Client: My target is a winged helix-turn-helix domain-containing protein from Lactobacillales, possibly just one domain of it: MEIYPDRKQVLKKGVEVDLTPTEYALLFLLASHPKQLFSRDQLLDAVKGLDFDGTDRIIDTHIKNLRQKIEGDKRNPHYILTAYGTGYRFGGQK

The starting minibinder is: MVRFNAVDSKGRVYEIEILSVKRDKDFITAYARVRFKGEIWNLEYVVKPPFTGRRVAYGLVEMLSELMDDPDDIRPEEEGIELLDEFLQ

Consultant: Every structure and outcome here is a computed prediction, not a measurement.

Client: What does F27Y do? The binder's F27 sits in a loop, against the target's L37.

Consultant: It ranks about level with the start and is not kept. The tyrosine only grazes the target's K35 and R89, so its added hydroxyl seems to earn little here.

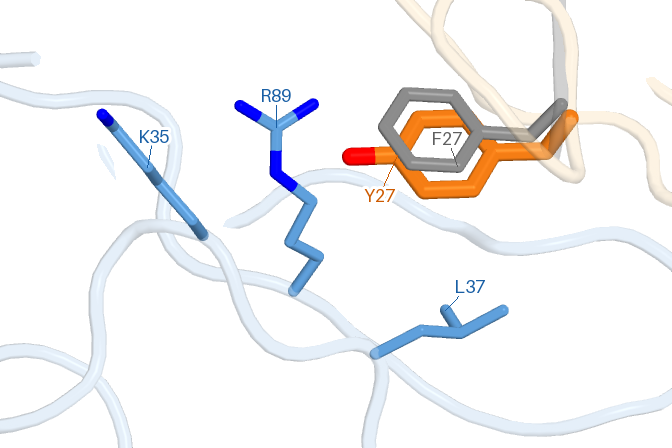
F27Y near the target's K35, L37 and R89, with the old side chain gray, the new one orange and target residues blue. The close-ups each come from a single predicted structure, whose polar contacts are dashed; the text goes by what most predictions agree on, which may be fewer bonds.

Client: And M63Y? M63, in the binder's first helix, rests on the target's P77 and T82.

Consultant: This variant ranks far worse, with no reliable predicted placement on the target. A rigid ring may not fit where flexible methionine does.

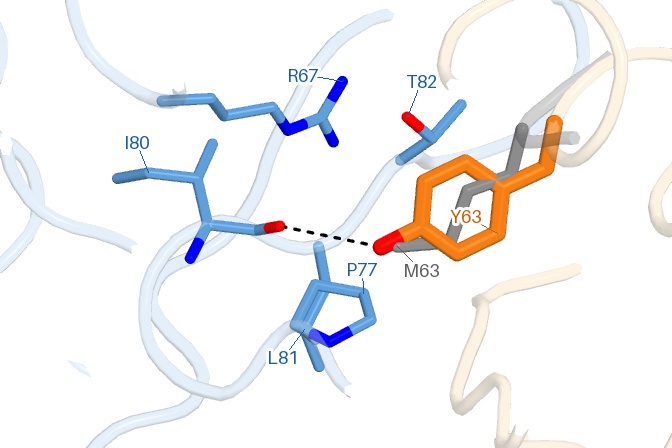
M63Y beside the target's R67, P77, I80, L81 and T82.

Client: What about F27K, at the loop position touching the target's L37?

Consultant: Far worse, and the docking becomes uncertain. Since tyrosine is tolerated, the likely trouble is losing the ring or bringing positive charge near the target's K35 and R89.

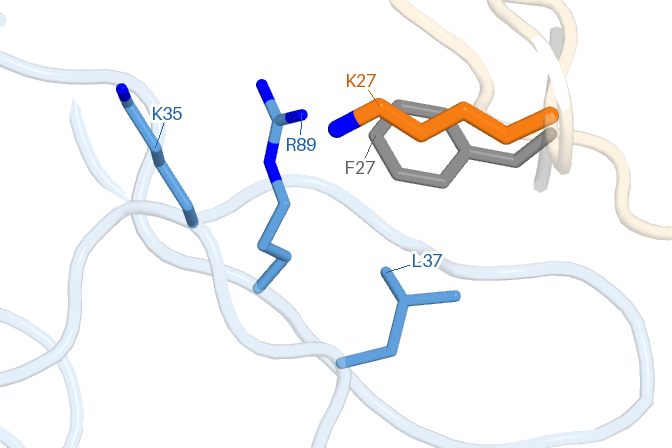
F27K overlaid on the earlier design's pose, with the target's K35, L37 and R89.

Client: How does E44L/L67Y fare? E44, on the binder's fourth strand, lies against the target's L81, and L67, in the first helix, against its P77.

Consultant: The pair ranks far worse and yields no dependable complex. Tyrosine could crowd the proline, or the glutamate could be missed, but their effects cannot be separated.

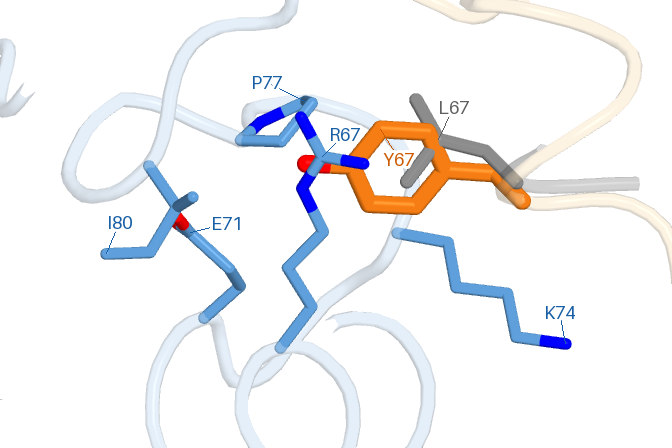
L67Y with the target's R67, E71, K74, P77 and I80.

Client: Take E62D. In the first helix, E62 forms a salt bridge with the target's R40 and leans on its T82 and Y84.

Consultant: That ranks worse. Aspartate keeps only the Y84 contact, while the binder's V46 loses the target's L37 and its M63 loses P77. The charge is unchanged, so the shorter side chain probably cannot reach the arginine.

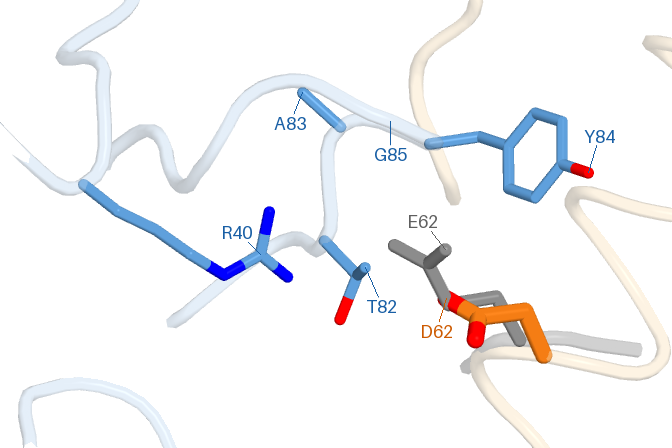
E62D with the target's R40, T82, A83, Y84 and G85.

Client: What of D26E/Y58G? The binder's loop residue D26 has no lasting target contact, and Y58, in the first helix, lies against the target's Y84.

Consultant: The ranking hardly moves, so we stay with the start. E26 also makes no lasting contact, G58 just brushes Y84, and the binder's V46 loses the target's L37. The ring at 58 appears dispensable.

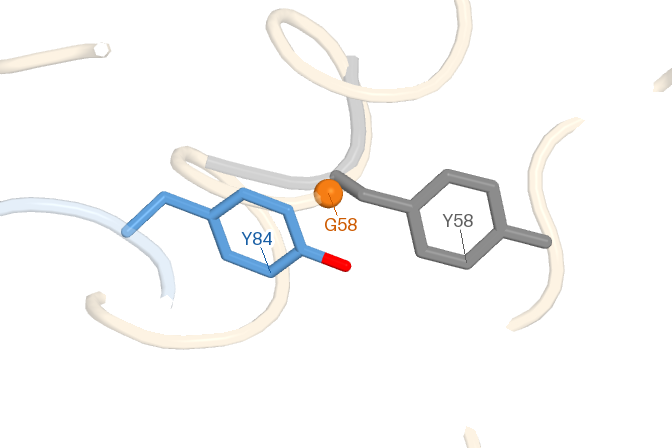
Y58G beside the target's Y84.

Client: And E39Y/M63A? E39, on the fourth strand, lies along the target's R75 in a salt bridge, and M63 touches its P77 and T82.

Consultant: Together they rank far worse, with no convincing binding mode predicted. One replacement removes a charge pair and the other shrinks a hydrophobic side chain. Either could be responsible.

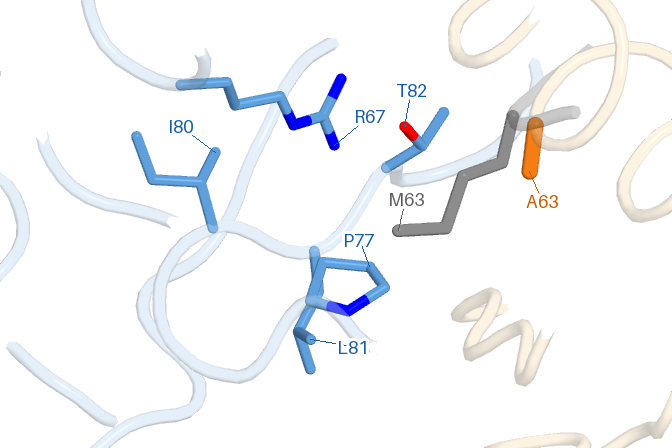
M63A overlaid on the earlier design's pose, with the target's R67, P77, I80, L81 and T82.

Client: How about E44K/R55V? E44 touches the target's L81, and R55, in the first helix, its Y84.

Consultant: The variant ranks far worse, and its position on the target is unresolved. Lysine reverses a charge near the target's R89, while valine lacks arginine's reach toward Y84. Both are plausible costs.

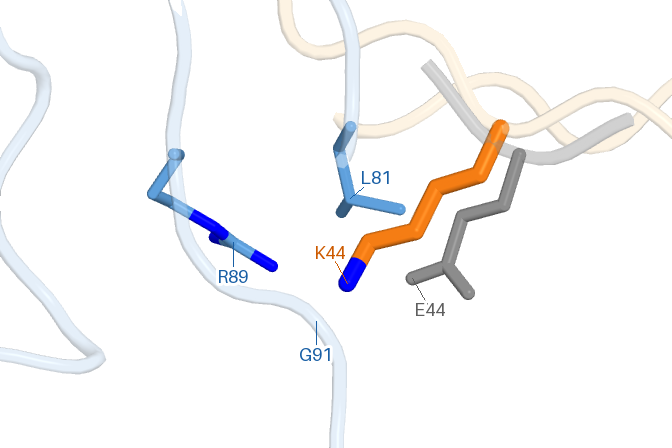
E44K overlaid on the earlier design's pose, with the target's L81, R89 and G91.

Client: What happens with Y58R/L67W? The original residues meet the target's Y84 and P77, respectively.

Consultant: They rank far worse, without a trustworthy pose. Because position 58 tolerates glycine, I suspect the bulky tryptophan, though arginine's added charge could also hurt.

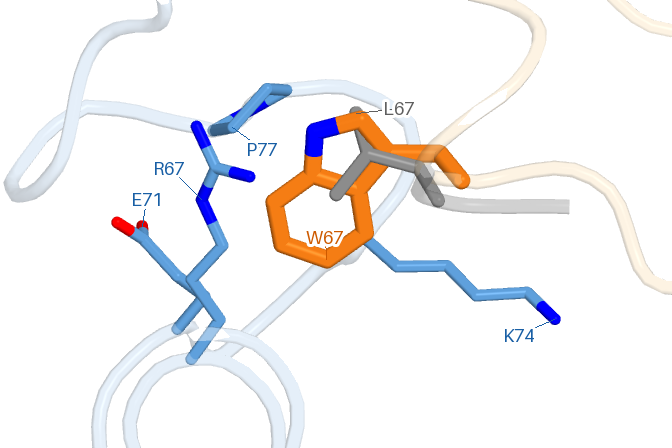
L67W with the target's R67, E71, K74 and P77.

Client: Consider E39R/G59S. E39 pairs with the target's R75, and G59, in the first helix, only skims its Y84.

Consultant: This ranks far worse, and no clear docking emerges. Arginine facing arginine would be expected to repel, and serine may crowd a space that suits glycine. Neither is tested alone.

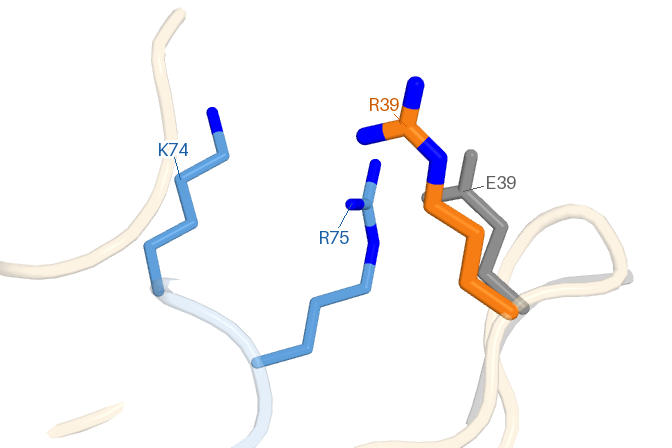
E39R overlaid on the earlier design's pose, with the target's K74 and R75.

Client: And Y58L by itself, replacing the ring beside the target's Y84?

Consultant: It ranks essentially the same and is not adopted. Leucine still sits against Y84, again suggesting that this position need not be aromatic.

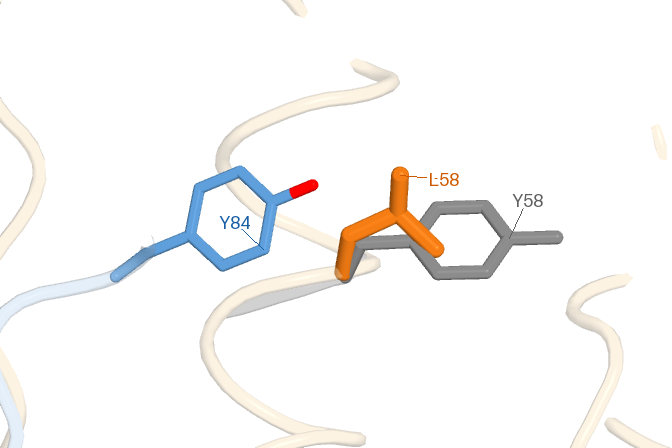
Y58L beside the target's Y84.

Client: What about E66D/L67Q? In the first helix, E66 forms a salt bridge with the target's R67 and hydrogen bonds to its T82 and Y88. The binder's L67 touches the target's P77.

Consultant: Far worse, with no credible arrangement of the two proteins. Aspartate may fall short of those polar partners, and glutamine may be a poor substitute for leucine against proline.

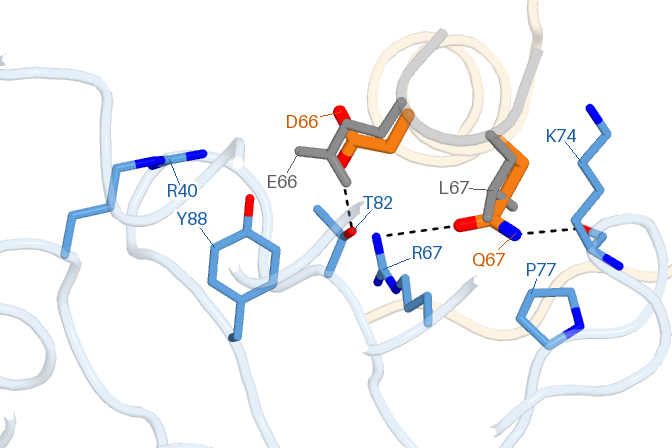
E66D/L67Q with the target's R40, R67, K74, P77, T82 and Y88.

Client: How does V47R do? V47, on the fourth strand, makes only faint contact with the target's Y84.

Consultant: It ranks far worse, and the predicted placement is unreliable. So faint a contact does not explain that. Perhaps valine supports the binder's own fold, which a long, charged side chain could disturb.

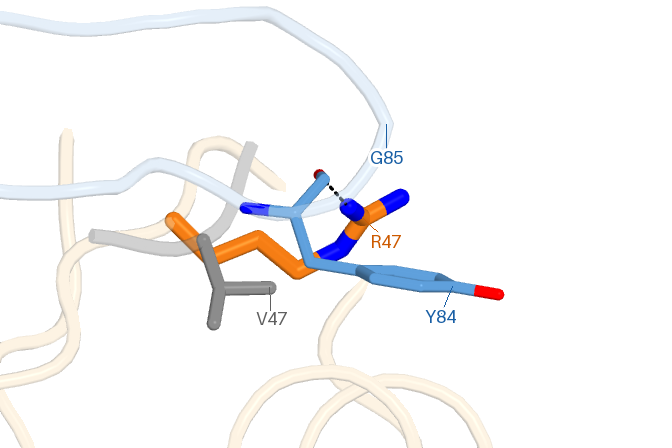
V47R near the target's Y84 and G85.

Client: And E66Q, changing the glutamate that reaches the target's R67, T82 and Y88?

Consultant: This one ranks better and becomes the best design so far. Glutamine hydrogen bonds to those same residues and also packs against Y88, while the binder's E62 gains a hydrogen bond to the backbone of the target's G85. The salt bridge is evidently optional. An amide keeps glutamate's length, can both donate and accept hydrogen bonds, and may be easier to bury.

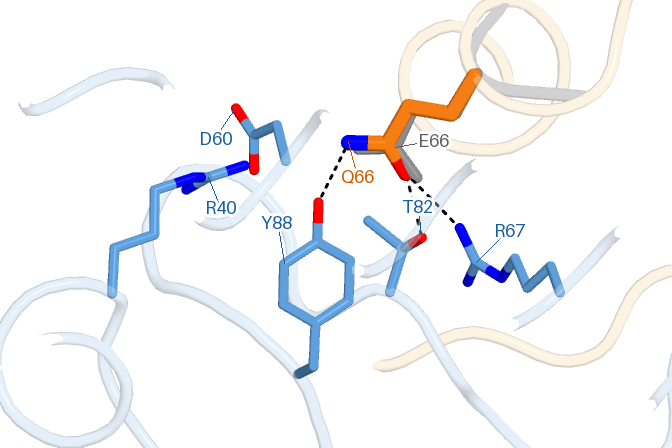
E66Q with the target's R40, D60, R67, T82 and Y88.

Client: From there, what does K48I/Q66S do? The binder's loop residue K48 touches the target's L37 and T86, and Q66 has the contacts you just described.

Consultant: It ranks far worse than the E66Q design. Serine retains only the bond to the target's R67, and the binder's E62 loses T82 and G85. I48 makes a backbone hydrogen bond with the target's Y84 and touches G85 and T86, while the binder's F27 and V47 pack against L37 and Y84, respectively. Serine's short reach may outweigh those gains, though isoleucine could share the blame.

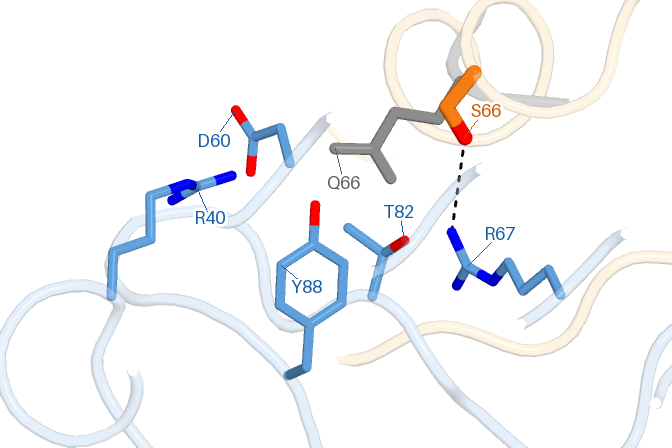
Q66S with the target's R40, D60, R67, T82 and Y88.

Client: What of E62N/L67E? E62 engages the target's R40, T82, Y84 and G85, and the binder's L67 now rests on the target's R67 and P77.

Consultant: Against the best design so far, it ranks far worse and has no dependable pose. Asparagine is short, like aspartate, and uncharged besides, while glutamate puts charge on a hydrophobic contact. Both could contribute.

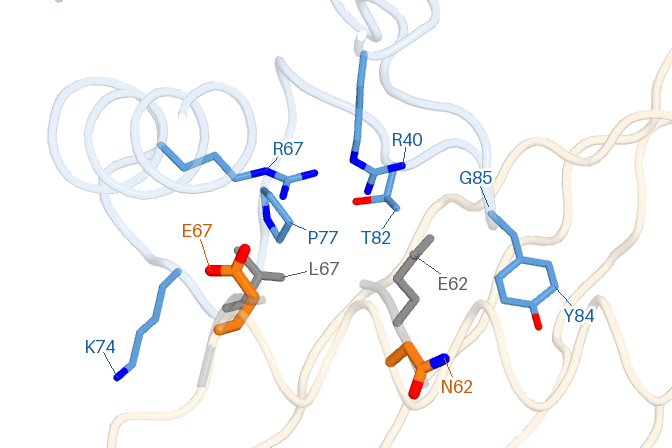
E62N/L67E overlaid on the earlier design's pose, with the target's R40, R67, K74, P77, T82, Y84 and G85.

Client: And D24E/V46A? The binder's loop residue D24 has no stable target contact. V46, on the fourth strand, touches the target's L81 and A83 and makes backbone hydrogen bonds with its T82 and Y84.

Consultant: The variant ranks better, and both replacements carry forward. E24 still has no stable contact. A46 keeps the backbone bonds and A83, giving up L81. The binder's M63 picks up L81, its F27 packs on L37, and its K48 gains a backbone bond with Y84. However, K48 loses L37 and E62 loses its G85 bond. A smaller side chain may let the strands settle together, but alanine's effect is not isolated.

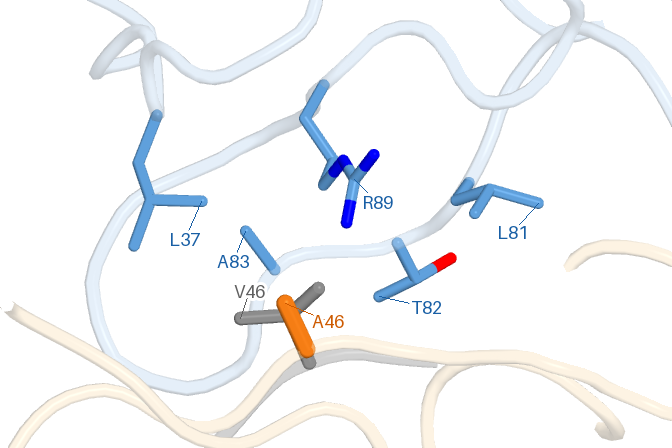
V46A with the target's L37, L81, T82, A83 and R89.

Client: What does F27Y/K48P do to that design? F27 rests on the target's L37, while K48 touches its T86 and has the backbone bond with its Y84.

Consultant: It ranks better, so both are kept. Y27 packs against the target's L37 and R89 and hydrogen bonds to R89 and the backbone of K35. P48, which has no backbone NH to donate, loses the Y84 bond but nestles against L37 and Y84. The binder's E62 regains its G85 bond, and its M63 leaves L81. Since F27Y alone makes no real difference in the starting design, the gain may come from proline stiffening the loop, or from tyrosine fitting better in its altered surroundings.

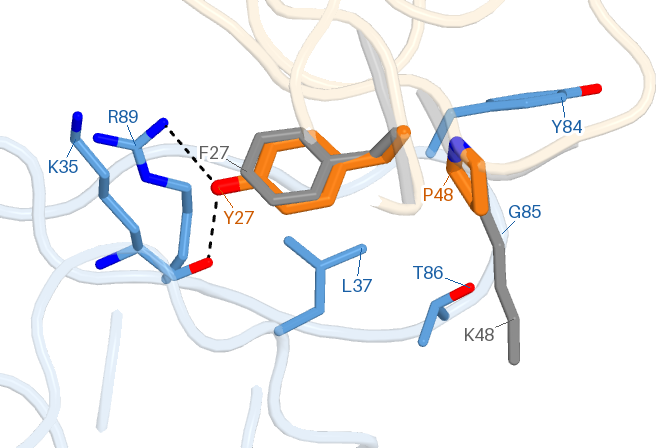
F27Y/K48P with the target's K35, L37, Y84, G85, T86 and R89.

Client: Which design is best overall?

Consultant: That one, carrying D24E/F27Y/V46A/K48P/E66Q. It ranks far better than the start, and its interface is predicted with confidence: MVRFNAVDSKGRVYEIEILSVKREKDYITAYARVRFKGEIWNLEYAVPPPFTGRRVAYGLVEMLSQLMDDPDDIRPEEEGIELLDEFLQ

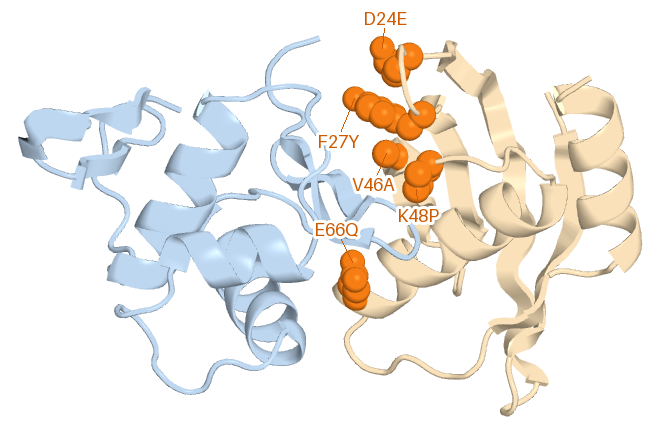
The whole final complex, with the target pale blue, the binder pale orange and side chains that differ from the start as orange spheres.

Client: So what does this target want from a binder?

Consultant: The predictions favor a strand that pairs with the target's backbone, from binder position 42 to the target's R75 and from 46 to its T82 and Y84. Alanine is enough at 46. Alongside, they favor a helix with long polar side chains: glutamate at 62 for the target's R40, and glutamine at 66 for its R67, T82 and Y88.

The best design covers the target's P77 with L43, M63 and L67, and its L37 with Y27 and P48. It meets the target's basic residues with acidic ones, pairing binder E39 with R75, E44 with K94 and D69 with K74. Position 58 accepts leucine or glycine.

The predictions argue against lysine at 27, arginine at 47, aspartate at 62 and tyrosine at 63. With less certainty, because these replacements come in pairs, they also discourage shortening 63 or 66, making 67 aromatic or polar, and giving up the glutamates at 39 and 44.